# Side-chain swaps in a minibinder against a Methylobacterium discoidin domain-containing protein

Target, a discoidin domain-containing protein from Methylobacterium (possibly one domain of it): MRDWTHNFGAVNAIAPAVLTDDPAAITIDRSGYDAVTFVLMLGVGGITFTNTNRIDFIVEHSDDGATWEAVDPTNLLGATPDASGIVLSQRTAHPAATVHRFGYVDGTVGDRRYVRLRADFNGTHGTGTPIAALAVLGNARTMPMAA

Starting minibinder: SEEDLELLEILASFFVQAQEAAKEKGAPYNPEYYDRVFEIMEEALERYREGESPEDLEREMQDFL

A model of the two together, with the target as the first chain:
């Protein structure tokens, strides 16, 4: 039972869609791996983002898949979460597609078995925003490259 | 694995190129186009899981653009 999720390669962290509100969060079970590499793809949508009409991307981790805590800065490589776990807050004009790469690792507070990247939509979002995110489970940090 | 990361980068590159192509055609805000882009990406991921190489999948996805 060594390859519980290994046979699937990359897994969805956010299911690809043109979104106007929060998608269902996807729980990633990292049992047997020491790192998760995320790639978040954020396209130009039909709105202009503002502080009110915005999307916050949040990384959280959990021991049991039910009670979730924000990751702290030592848990991430390639991004710096705030106290709420926000790694990216899209609240200004977004004239081109962007790709954001970051990894989840064992931090000062330890790591947890479950991790997720969720999108928290605030305000109104018109015709939506194309969003996708993928995750790769690994045993070595394959650090995101500079954007 | 290295192949998993290669697939990730191929999908990310395709997404960016698709957006740039839409901008060049004057239609950067077309949800139906992005539904199709994502469908292609999900099909590629499924085919990768079934054993197809990232290089072959990249070549096929480029034909969409």
């Amino acid at each position: 039972m060594r390859d519980w999720t290994h046979n699937f390669g990359a897994v969805n962290a956010i299911a690809p869609a043109v979104l106007t509100d929060d998608p269902a969060a996807i729980t990633i079970d990292r049992s047997g791996y020491d790192a998760v590499t995320f790639v978040l793809m954020l396209g130009v949508g039909g709105i202009t983002f503002t502080n009110t009409n915005r999307i916050d991307f949040i990384v959280e981790h959990s021991d049991d898949g039910a009670t979730w805590e924000a990751v702290d800065p030592t848990n991430l490589l390639g991004a710096t979460p705030d106290a709420s776990g926000i790694v990216l807050s899209q609240r200004t004009a977004h004239p081109a597609a962007t790709v954001h790469r970051f990894g989840y690792v064992d931090g000062t507070v330890g790591d947890r078995r479950y991790v997720r990247l969720r999108a928290d939509f605030n305000g109104t979002h018109g015709t939506g925003t194309p969003i996708a995110a993928l995750a790769v489970l690994g045993n070595a940090r394959t650090m995101p490259m500079a954007a | 694995s290295e192949e998993d990361l290669e697939l990730l980068e191929i999908l990310a590159s395709f997404f960016v190129q698709a957006q740039e192509a839409a901008k060049e055609k004057g239609a950067p805000y077309n949800p139906e186009y992005y539904d199709r882009v994502f469908e292609i990406m999900e099909e590629a991921l499924e085919r990768y899981r079934e054993g197809e190489s990232p290089e072959d999948l990249e070549r096929e996805m480029q034909d969409f653009l």

All structures and binding effects here were predicted by a computer model, not measured.

## p.Leu5Met/p.Glu42Asn

The first variant, p.Leu5Met/p.Glu42Asn, was superior to the starting design by the score and became the parent, the basis for further swaps. In helix 1, Met5 kept leucine's packing against target strand residues Thr37 and Val136 but no longer reached Thr142. In helix 2, Asn42 stayed against target Pro16 and added a hydrogen bond to target Asn12. A short, neutral amide may suit that polar partner better than glutamate, although neither swap was tested alone.

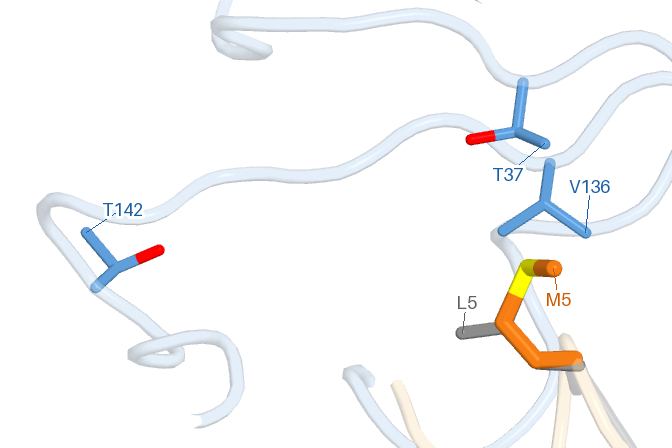
The p.Leu5Met swap beside target Thr37, Val136 and Thr142, with the old side chain in gray, the new one in orange and target residues in blue. Dashes in these pictures mark polar contacts in a single prediction; the text goes by what most predictions agree on, which may be fewer bonds.

## p.Ala12Thr

With p.Ala12Thr in helix 1, the modelled interface deteriorated, and the parent stayed. Threonine touched the same target strand residues as alanine, Met41 and Val99, but binder Met5 lost its contacts with target Thr37 and Val136. The larger, beta-branched side chain may have nudged the helix away from a surface that alanine let it approach closely.

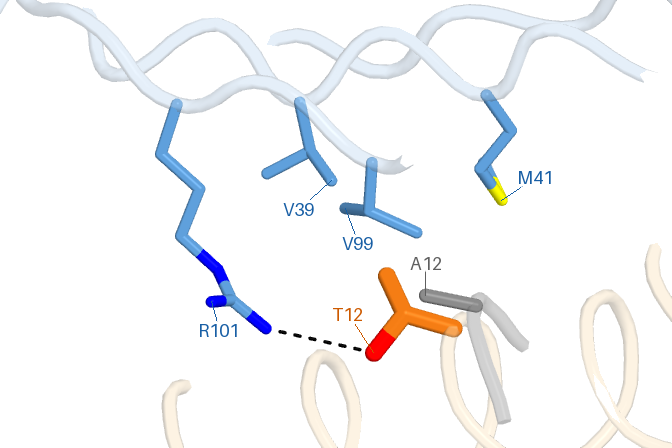
The p.Ala12Thr swap with target Val39, Met41, Val99 and Arg101.

## p.Tyr34Leu

The helix 2 swap p.Tyr34Leu was expected to hurt binding and was dropped. Leucine still met target Val18 and Pro130, while binder Tyr29 lost touch with that proline. Aromatic rings often pack well against proline, so tyrosine may have offered a better surface, though the similar contacts left the reason uncertain.

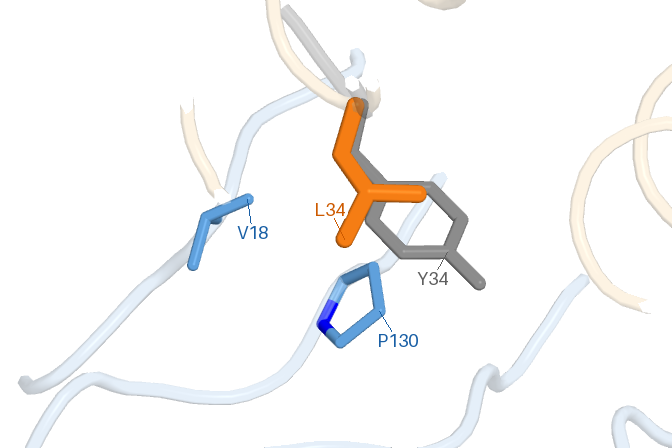
The p.Tyr34Leu swap next to target Val18 and Pro130.

## p.Ala12Leu/p.Val16Pro/p.Arg49Tyr

The variant p.Ala12Leu/p.Val16Pro/p.Arg49Tyr was far inferior by the score and was discarded. The model could not place it reliably on the target. In the parent, Ala12 had rested on target Met41 and Val99, Val16 had grazed target Ala97 and Val99, and Arg49 in helix 2 had hydrogen-bonded to the backbone of target Ala10. Leucine could have crowded the first site, and proline, lacking a backbone NH, could have disrupted helix 1. The blame could not be divided.

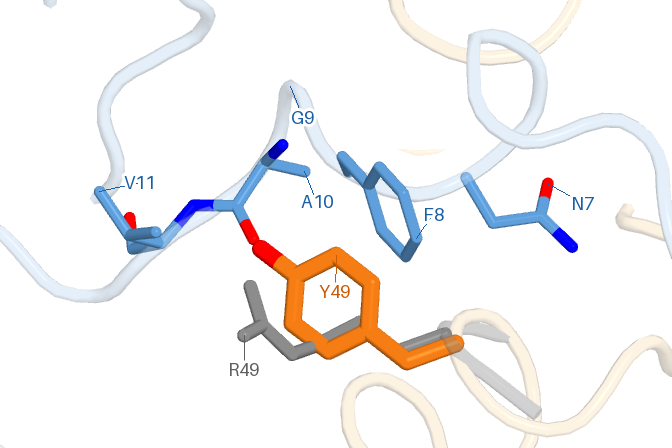
The p.Arg49Tyr swap near target Asn7 through Val11, with the variant laid onto the parent's pose.

## p.Met5Gln/p.Phe15Glu/p.Lys23Asn

Three helix 1 swaps, p.Met5Gln/p.Phe15Glu/p.Lys23Asn, made the modelled interface deteriorate sharply, and none was kept. No dependable binding geometry emerged. Phe15 had occupied a largely nonpolar patch formed by target Met41, Leu42, Gly43, Ala97 and Pro130, where burying a carboxylate would probably be costly. Glutamine also put a polar group at the contact with target Thr37 and Val136. Lys23 had only brushed target Pro95 and Ala96.

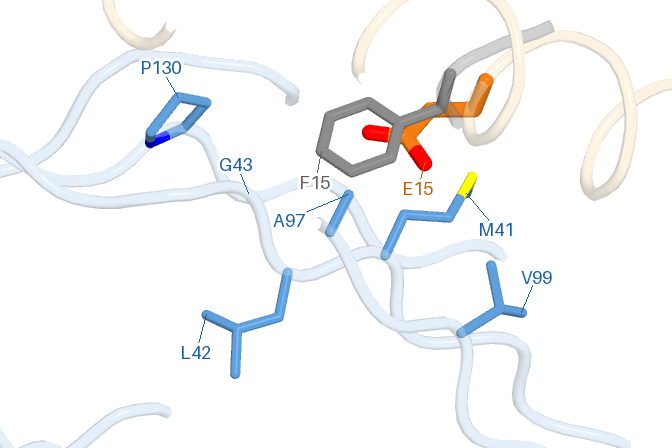
The p.Phe15Glu swap among target Met41, Leu42, Gly43, Ala97, Val99 and Pro130.

## p.Glu9Tyr/p.Phe38Met

Next came p.Glu9Tyr/p.Phe38Met, which was expected to hurt binding badly and left the parent in place. Glu9 in helix 1 had formed a salt bridge with target Arg101, whereas tyrosine found no stable partner. Met38 in helix 2 preserved phenylalanine's contacts with target Pro16, Ala17 and Pro130, though binder Asn42 lost its hydrogen bond. The missing charge pair was the likelier cause, but it was not isolated.

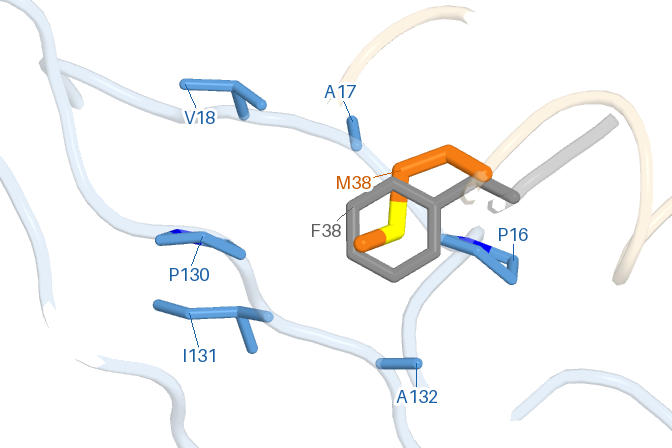
The p.Phe38Met swap facing target Pro16, Ala17, Val18 and Pro130.

## p.Asp4His/p.Phe15Leu/p.Asn42Asp

By the score, p.Asp4His/p.Phe15Leu/p.Asn42Asp was greatly inferior, so it was set aside. Its position on the target was uncertain. Asp4, early in helix 1, had lain against target Gly9 and Val136, where histidine would need more room. Leucine kept position 15 hydrophobic but may have underfilled the ring's patch, and Asp42 put a charge where the amide had bonded to target Asn12. Any of these could have contributed.

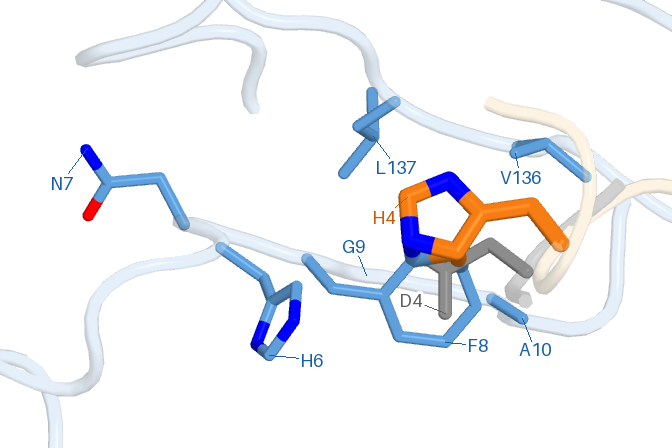
The p.Asp4His swap near target His6 through Ala10, Val136 and Leu137.

## p.Asp4Ala/p.Tyr29His/p.Tyr48Phe

The modelled interface improved greatly with p.Asp4Ala/p.Tyr29His/p.Tyr48Phe, and this variant became the parent. Ala4 kept the contact with target Val136, let go of Gly9 and removed a charge beside a nonpolar side chain. Phe48 in helix 2 stayed on target Ala10 but lost tyrosine's contacts with target Asn7.

In the loop between the binder's helices, Tyr29 had spread over target Val18, Gly45, Gly46, Thr127, Gly128 and Pro130. The smaller histidine settled along target Val44, Gly45 and Gly46, hydrogen-bonding to the Val44 backbone and to Thr127. A compact polar ring may suit these exposed loops, but the gain belonged to the three swaps together.

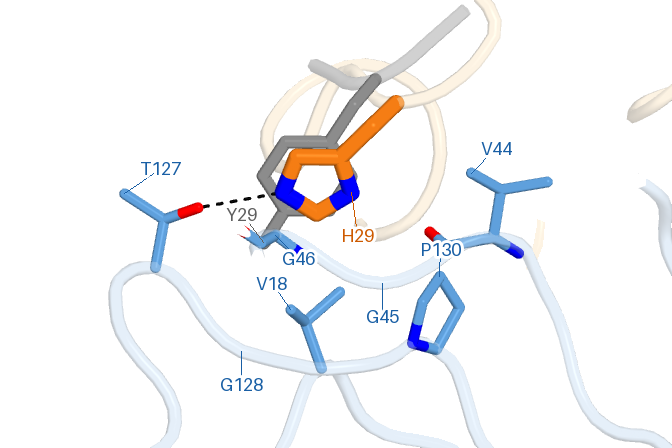
The p.Tyr29His swap with target Val44, Gly45, Gly46, Thr127, Gly128 and Pro130.

## p.Ala12Trp

On its own, p.Ala12Trp was far inferior by the score and was not retained. Tryptophan reached target Met41 and Arg101 as well as Val99, the residue alanine had touched. However, binder Ala4 and Met5 both lost target Val136, and Met5 also lost Thr37. As with threonine, extra bulk here seemed to lever the start of helix 1 off the target.

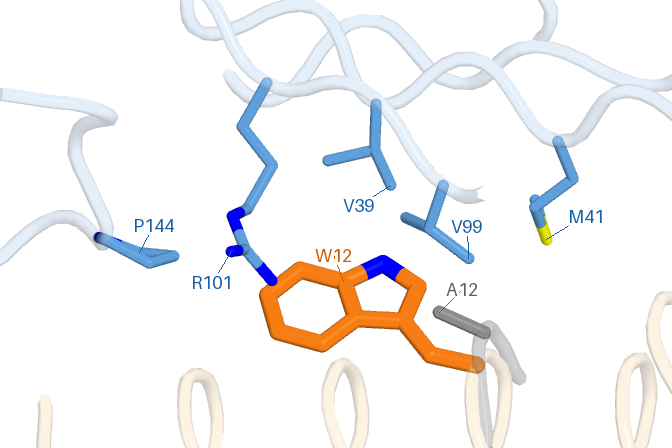
The p.Ala12Trp swap against target Val39, Met41, Val99 and Arg101.

## p.Leu45Ile/p.Arg49Glu

The helix 2 pair p.Leu45Ile/p.Arg49Glu caused a steep deterioration in the modelled interface and was rejected. Isoleucine kept target Leu134 but traded Ala10 for Phe8. Glu49 still touched target Phe8 but lost the hydrogen bond to the Ala10 backbone, plausibly because a carboxylate cannot donate one as arginine can. Binder Ala4 and Met5 also came away from target Val136.

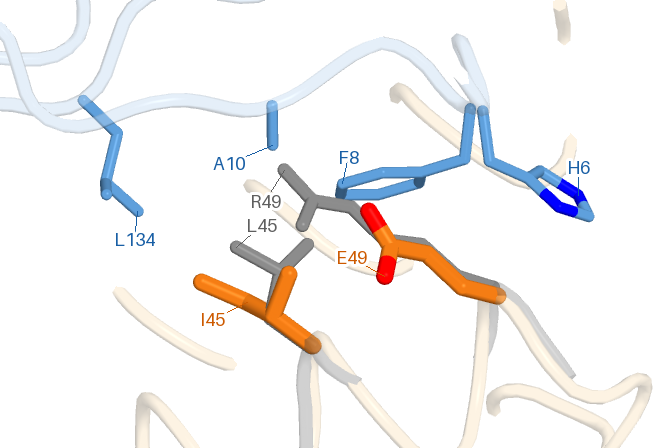
The p.Leu45Ile and p.Arg49Glu swaps near target His6, Phe8, Ala10 and Leu134, with the parent laid onto the variant's pose.

## p.Arg49Tyr

Tried singly, p.Arg49Tyr was expected to hurt binding severely, and arginine stayed. Tyrosine still hydrogen-bonded to the backbone of target Ala10, and it packed against target Arg2, Gly9 and Ala10 instead of Phe8. These contacts did not explain so large a drop. Arginine's charge or flexible reach may have mattered, since the hydrogen bond alone was not enough.

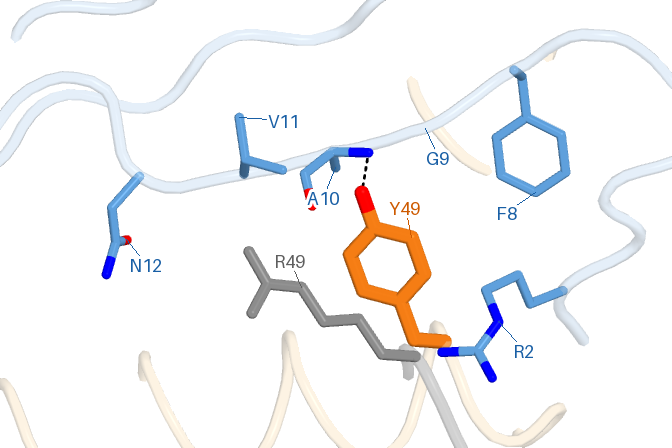
The p.Arg49Tyr swap alongside target Arg2 and Phe8 through Asn12.

## p.Leu8Ala

The helix 1 swap p.Leu8Ala proved superior by the score, giving a new parent. Alanine kept target Val39 and gave up Val136. Elsewhere, binder Ala4 moved from target Val136 to Gly9, Phe15 gained target Ile131, and Arg49 formed a backbone-to-backbone hydrogen bond with target Asn7. Trimming the side chain may have let both helices settle more comfortably onto the target.

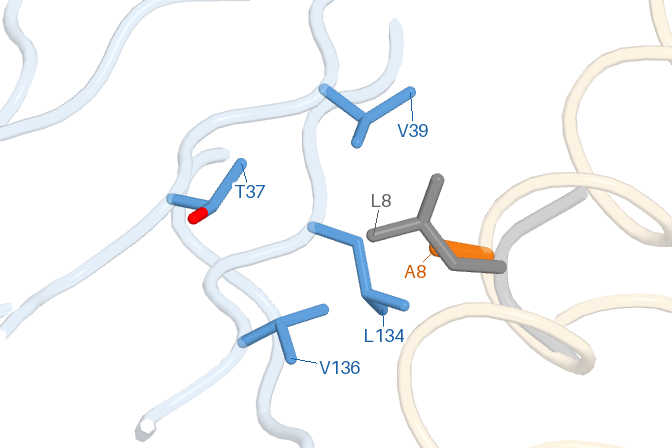
The p.Leu8Ala swap over target Thr37, Val39, Leu134 and Val136.

## p.Phe15Ala/p.Arg49Ser

With p.Phe15Ala/p.Arg49Ser, the modelled interface deteriorated drastically, and the parent was kept. The model found no convincing way to seat this variant. Alanine could hardly replace the ring's packing against target Met41, Leu42, Gly43, Ala97, Pro130 and Ile131. Serine was much shorter than the arginine that had bonded to the target's Ala10 backbone. Two likely anchors were removed at once, so their shares remained unknown.

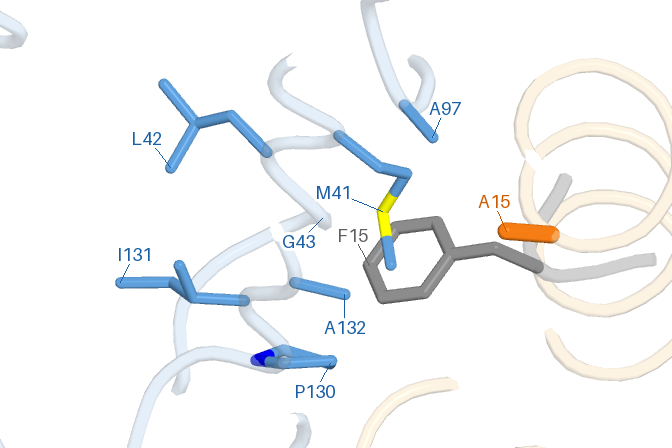
The p.Phe15Ala swap in the patch around target Met41, Leu42, Gly43, Ala97, Pro130 and Ile131.

## p.Glu20Arg/p.Lys23Arg/p.Phe38Ile

The variant p.Glu20Arg/p.Lys23Arg/p.Phe38Ile was about level with the parent by the score and was not adopted. In helix 1, Glu20 had only skimmed target Ala96, and Arg20 made no lasting contact. Arg23 reproduced lysine's hydrogen bond to the target's Pro95 backbone. Ile38 held target Pro16 and Ala17 but lost Val18 and Pro130. A smaller hydrophobic residue therefore seemed tolerable there, unless the other swaps masked a cost.

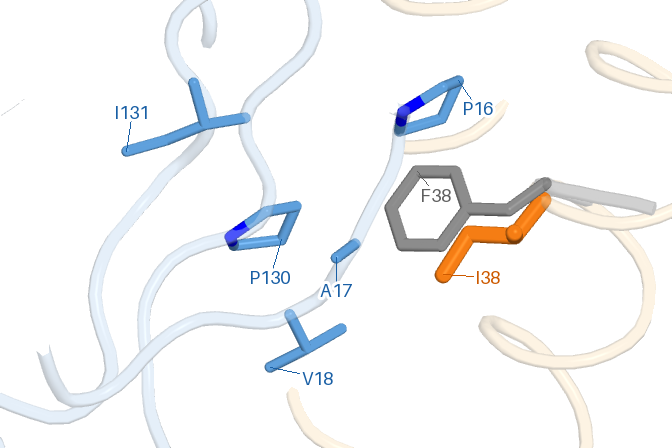
The p.Phe38Ile swap with target Pro16, Ala17, Val18, Pro130 and Ile131.

## p.Asn42Asp/p.Leu45Tyr

Together, p.Asn42Asp/p.Leu45Tyr were expected to hurt binding, and neither was carried forward. Asp42 lost the hydrogen bond to target Asn12 and kept only a glancing contact with Pro16. Tyr45 stayed on target Ala10 and bonded to its backbone, but gave up leucine's contacts with Val11 and Leu134. Binder Leu11 lost target Leu134 too. The new bond apparently did not repay these losses.

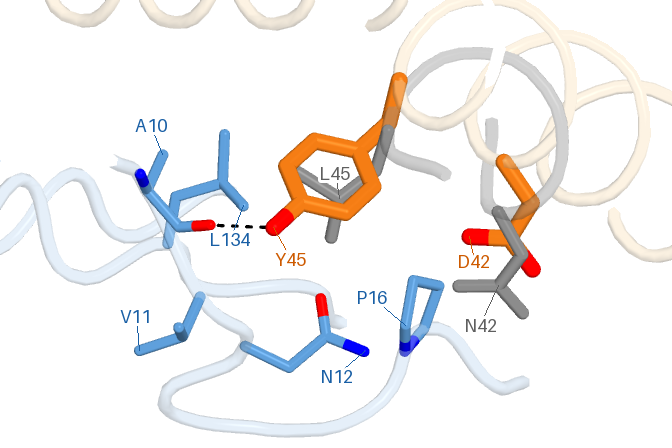
The p.Asn42Asp and p.Leu45Tyr swaps beside target Ala10, Val11, Asn12, Pro16 and Leu134.

## p.Met5Ile/p.Phe38Lys/p.Glu52Asp

The combination p.Met5Ile/p.Phe38Lys/p.Glu52Asp came out far inferior by the score and went no further. Ile5 kept target Val136 but lost Thr37. Lys38 touched only target Pro16, abandoning Ala17, Val18 and Pro130. In the loop after helix 2, Asp52 lacked even glutamate's faint contact with target Asn7. A charge on the nonpolar patch facing position 38 was a plausible culprit, though the other swaps could have contributed.

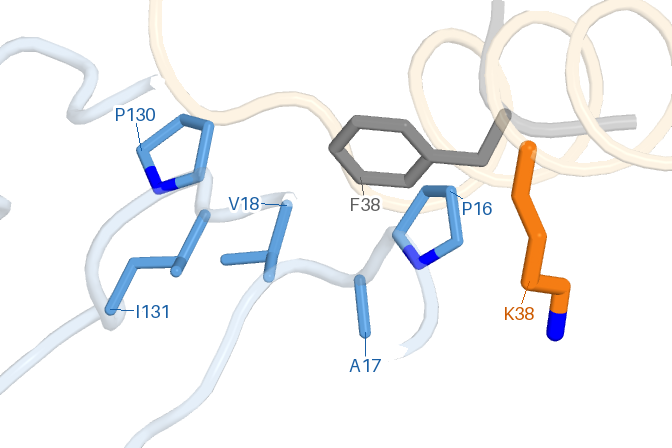
The p.Phe38Lys swap near target Pro16, Ala17, Val18, Pro130 and Ile131.

## p.Asp35Gly

The modelled interface was essentially unchanged by p.Asp35Gly, and the parent stayed. Neither residue at this helix 2 position made a persistent contact with the target. Glycine can destabilize a helix, but no penalty was evident here.

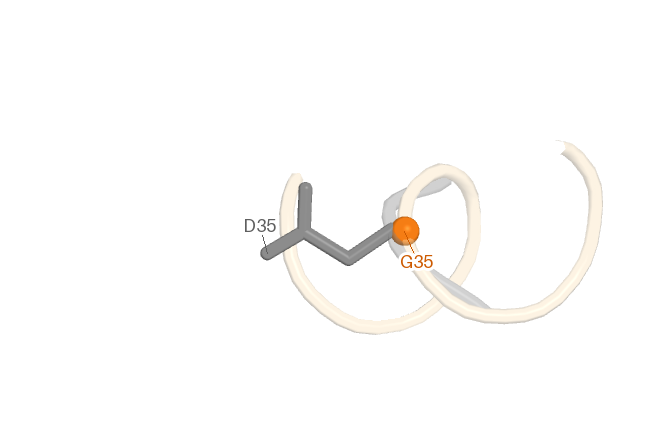
The p.Asp35Gly swap, with no target residue close enough to be drawn.

## p.Glu24Arg/p.Pro28Leu

The pair p.Glu24Arg/p.Pro28Leu was expected to help binding and was kept. Position 24 in helix 1 had no regular target partner before or after. In the binder's loop, Leu28 packed against target Val44, where proline had made no lasting contact, and neighboring His29 regained a hydrogen bond to target Thr127. The added hydrophobic contact was the most direct explanation, although an effect of the charge reversal could not be excluded.

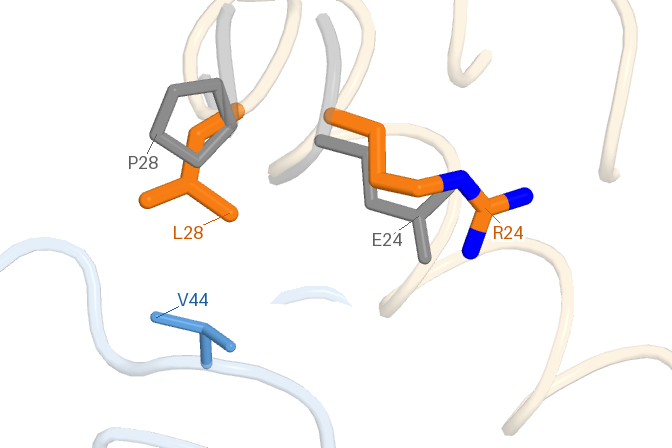
The p.Glu24Arg and p.Pro28Leu swaps, shown with target Val44.

## The resulting design and what the target favors

That last variant was the best overall. It was far superior to the start by the score, and its interface was predicted with confidence. It carried p.Asp4Ala/p.Leu5Met/p.Leu8Ala/p.Glu24Arg/p.Pro28Leu/p.Tyr29His/p.Glu42Asn/p.Tyr48Phe.

Final sequence: SEEAMELAEILASFFVQAQEAAKRKGALHNPEYYDRVFEIMNEALERFREGESPEDLEREMQDFL

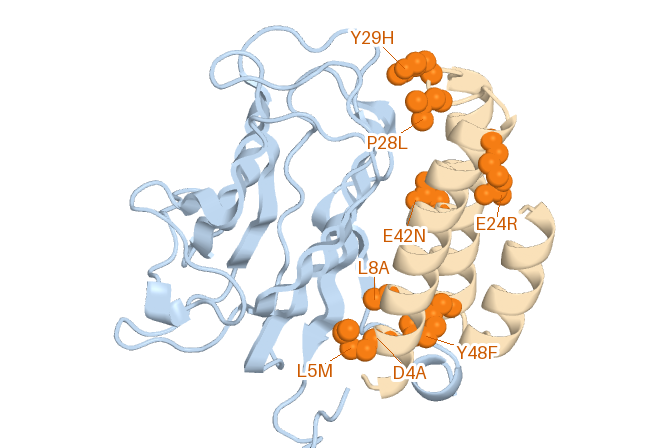
The whole final complex, with the target in pale blue, the binder in pale orange and side chains that differ from the start as orange spheres.

Along binder helix 1, the predictions favored small residues facing the target's strands: alanine at 8 and 12, each supported by single swaps, and probably at 4. The best design flanked these with Met5 on target Thr37 and Val136, Glu9 paired with target Arg101, and Phe15 in the patch between target Met41 and Pro130. Every variant lacking Glu9 or Phe15 fared far worse, though always with other swaps present.

In the binder's loop, the favored combinations placed hydrophobic Leu28 on target Val44 and polar His29 beside target Thr127. In helix 2, the predictions favored tyrosine over leucine at 34, and arginine at 49 beside the target's Ala10 backbone. Combined swaps also pointed to a hydrophobic residue at 38, asparagine at 42 for target Asn12, and leucine at 45 for target Leu134.

The changes to avoid, by these predictions, were added bulk at binder position 12, replacement of Arg49 and, less certainly, loss of the Glu9 salt bridge or a charge at 15 or 38. Filling more space was not reliably useful: the model seemed to prefer side chains that let both helices lie close to the target.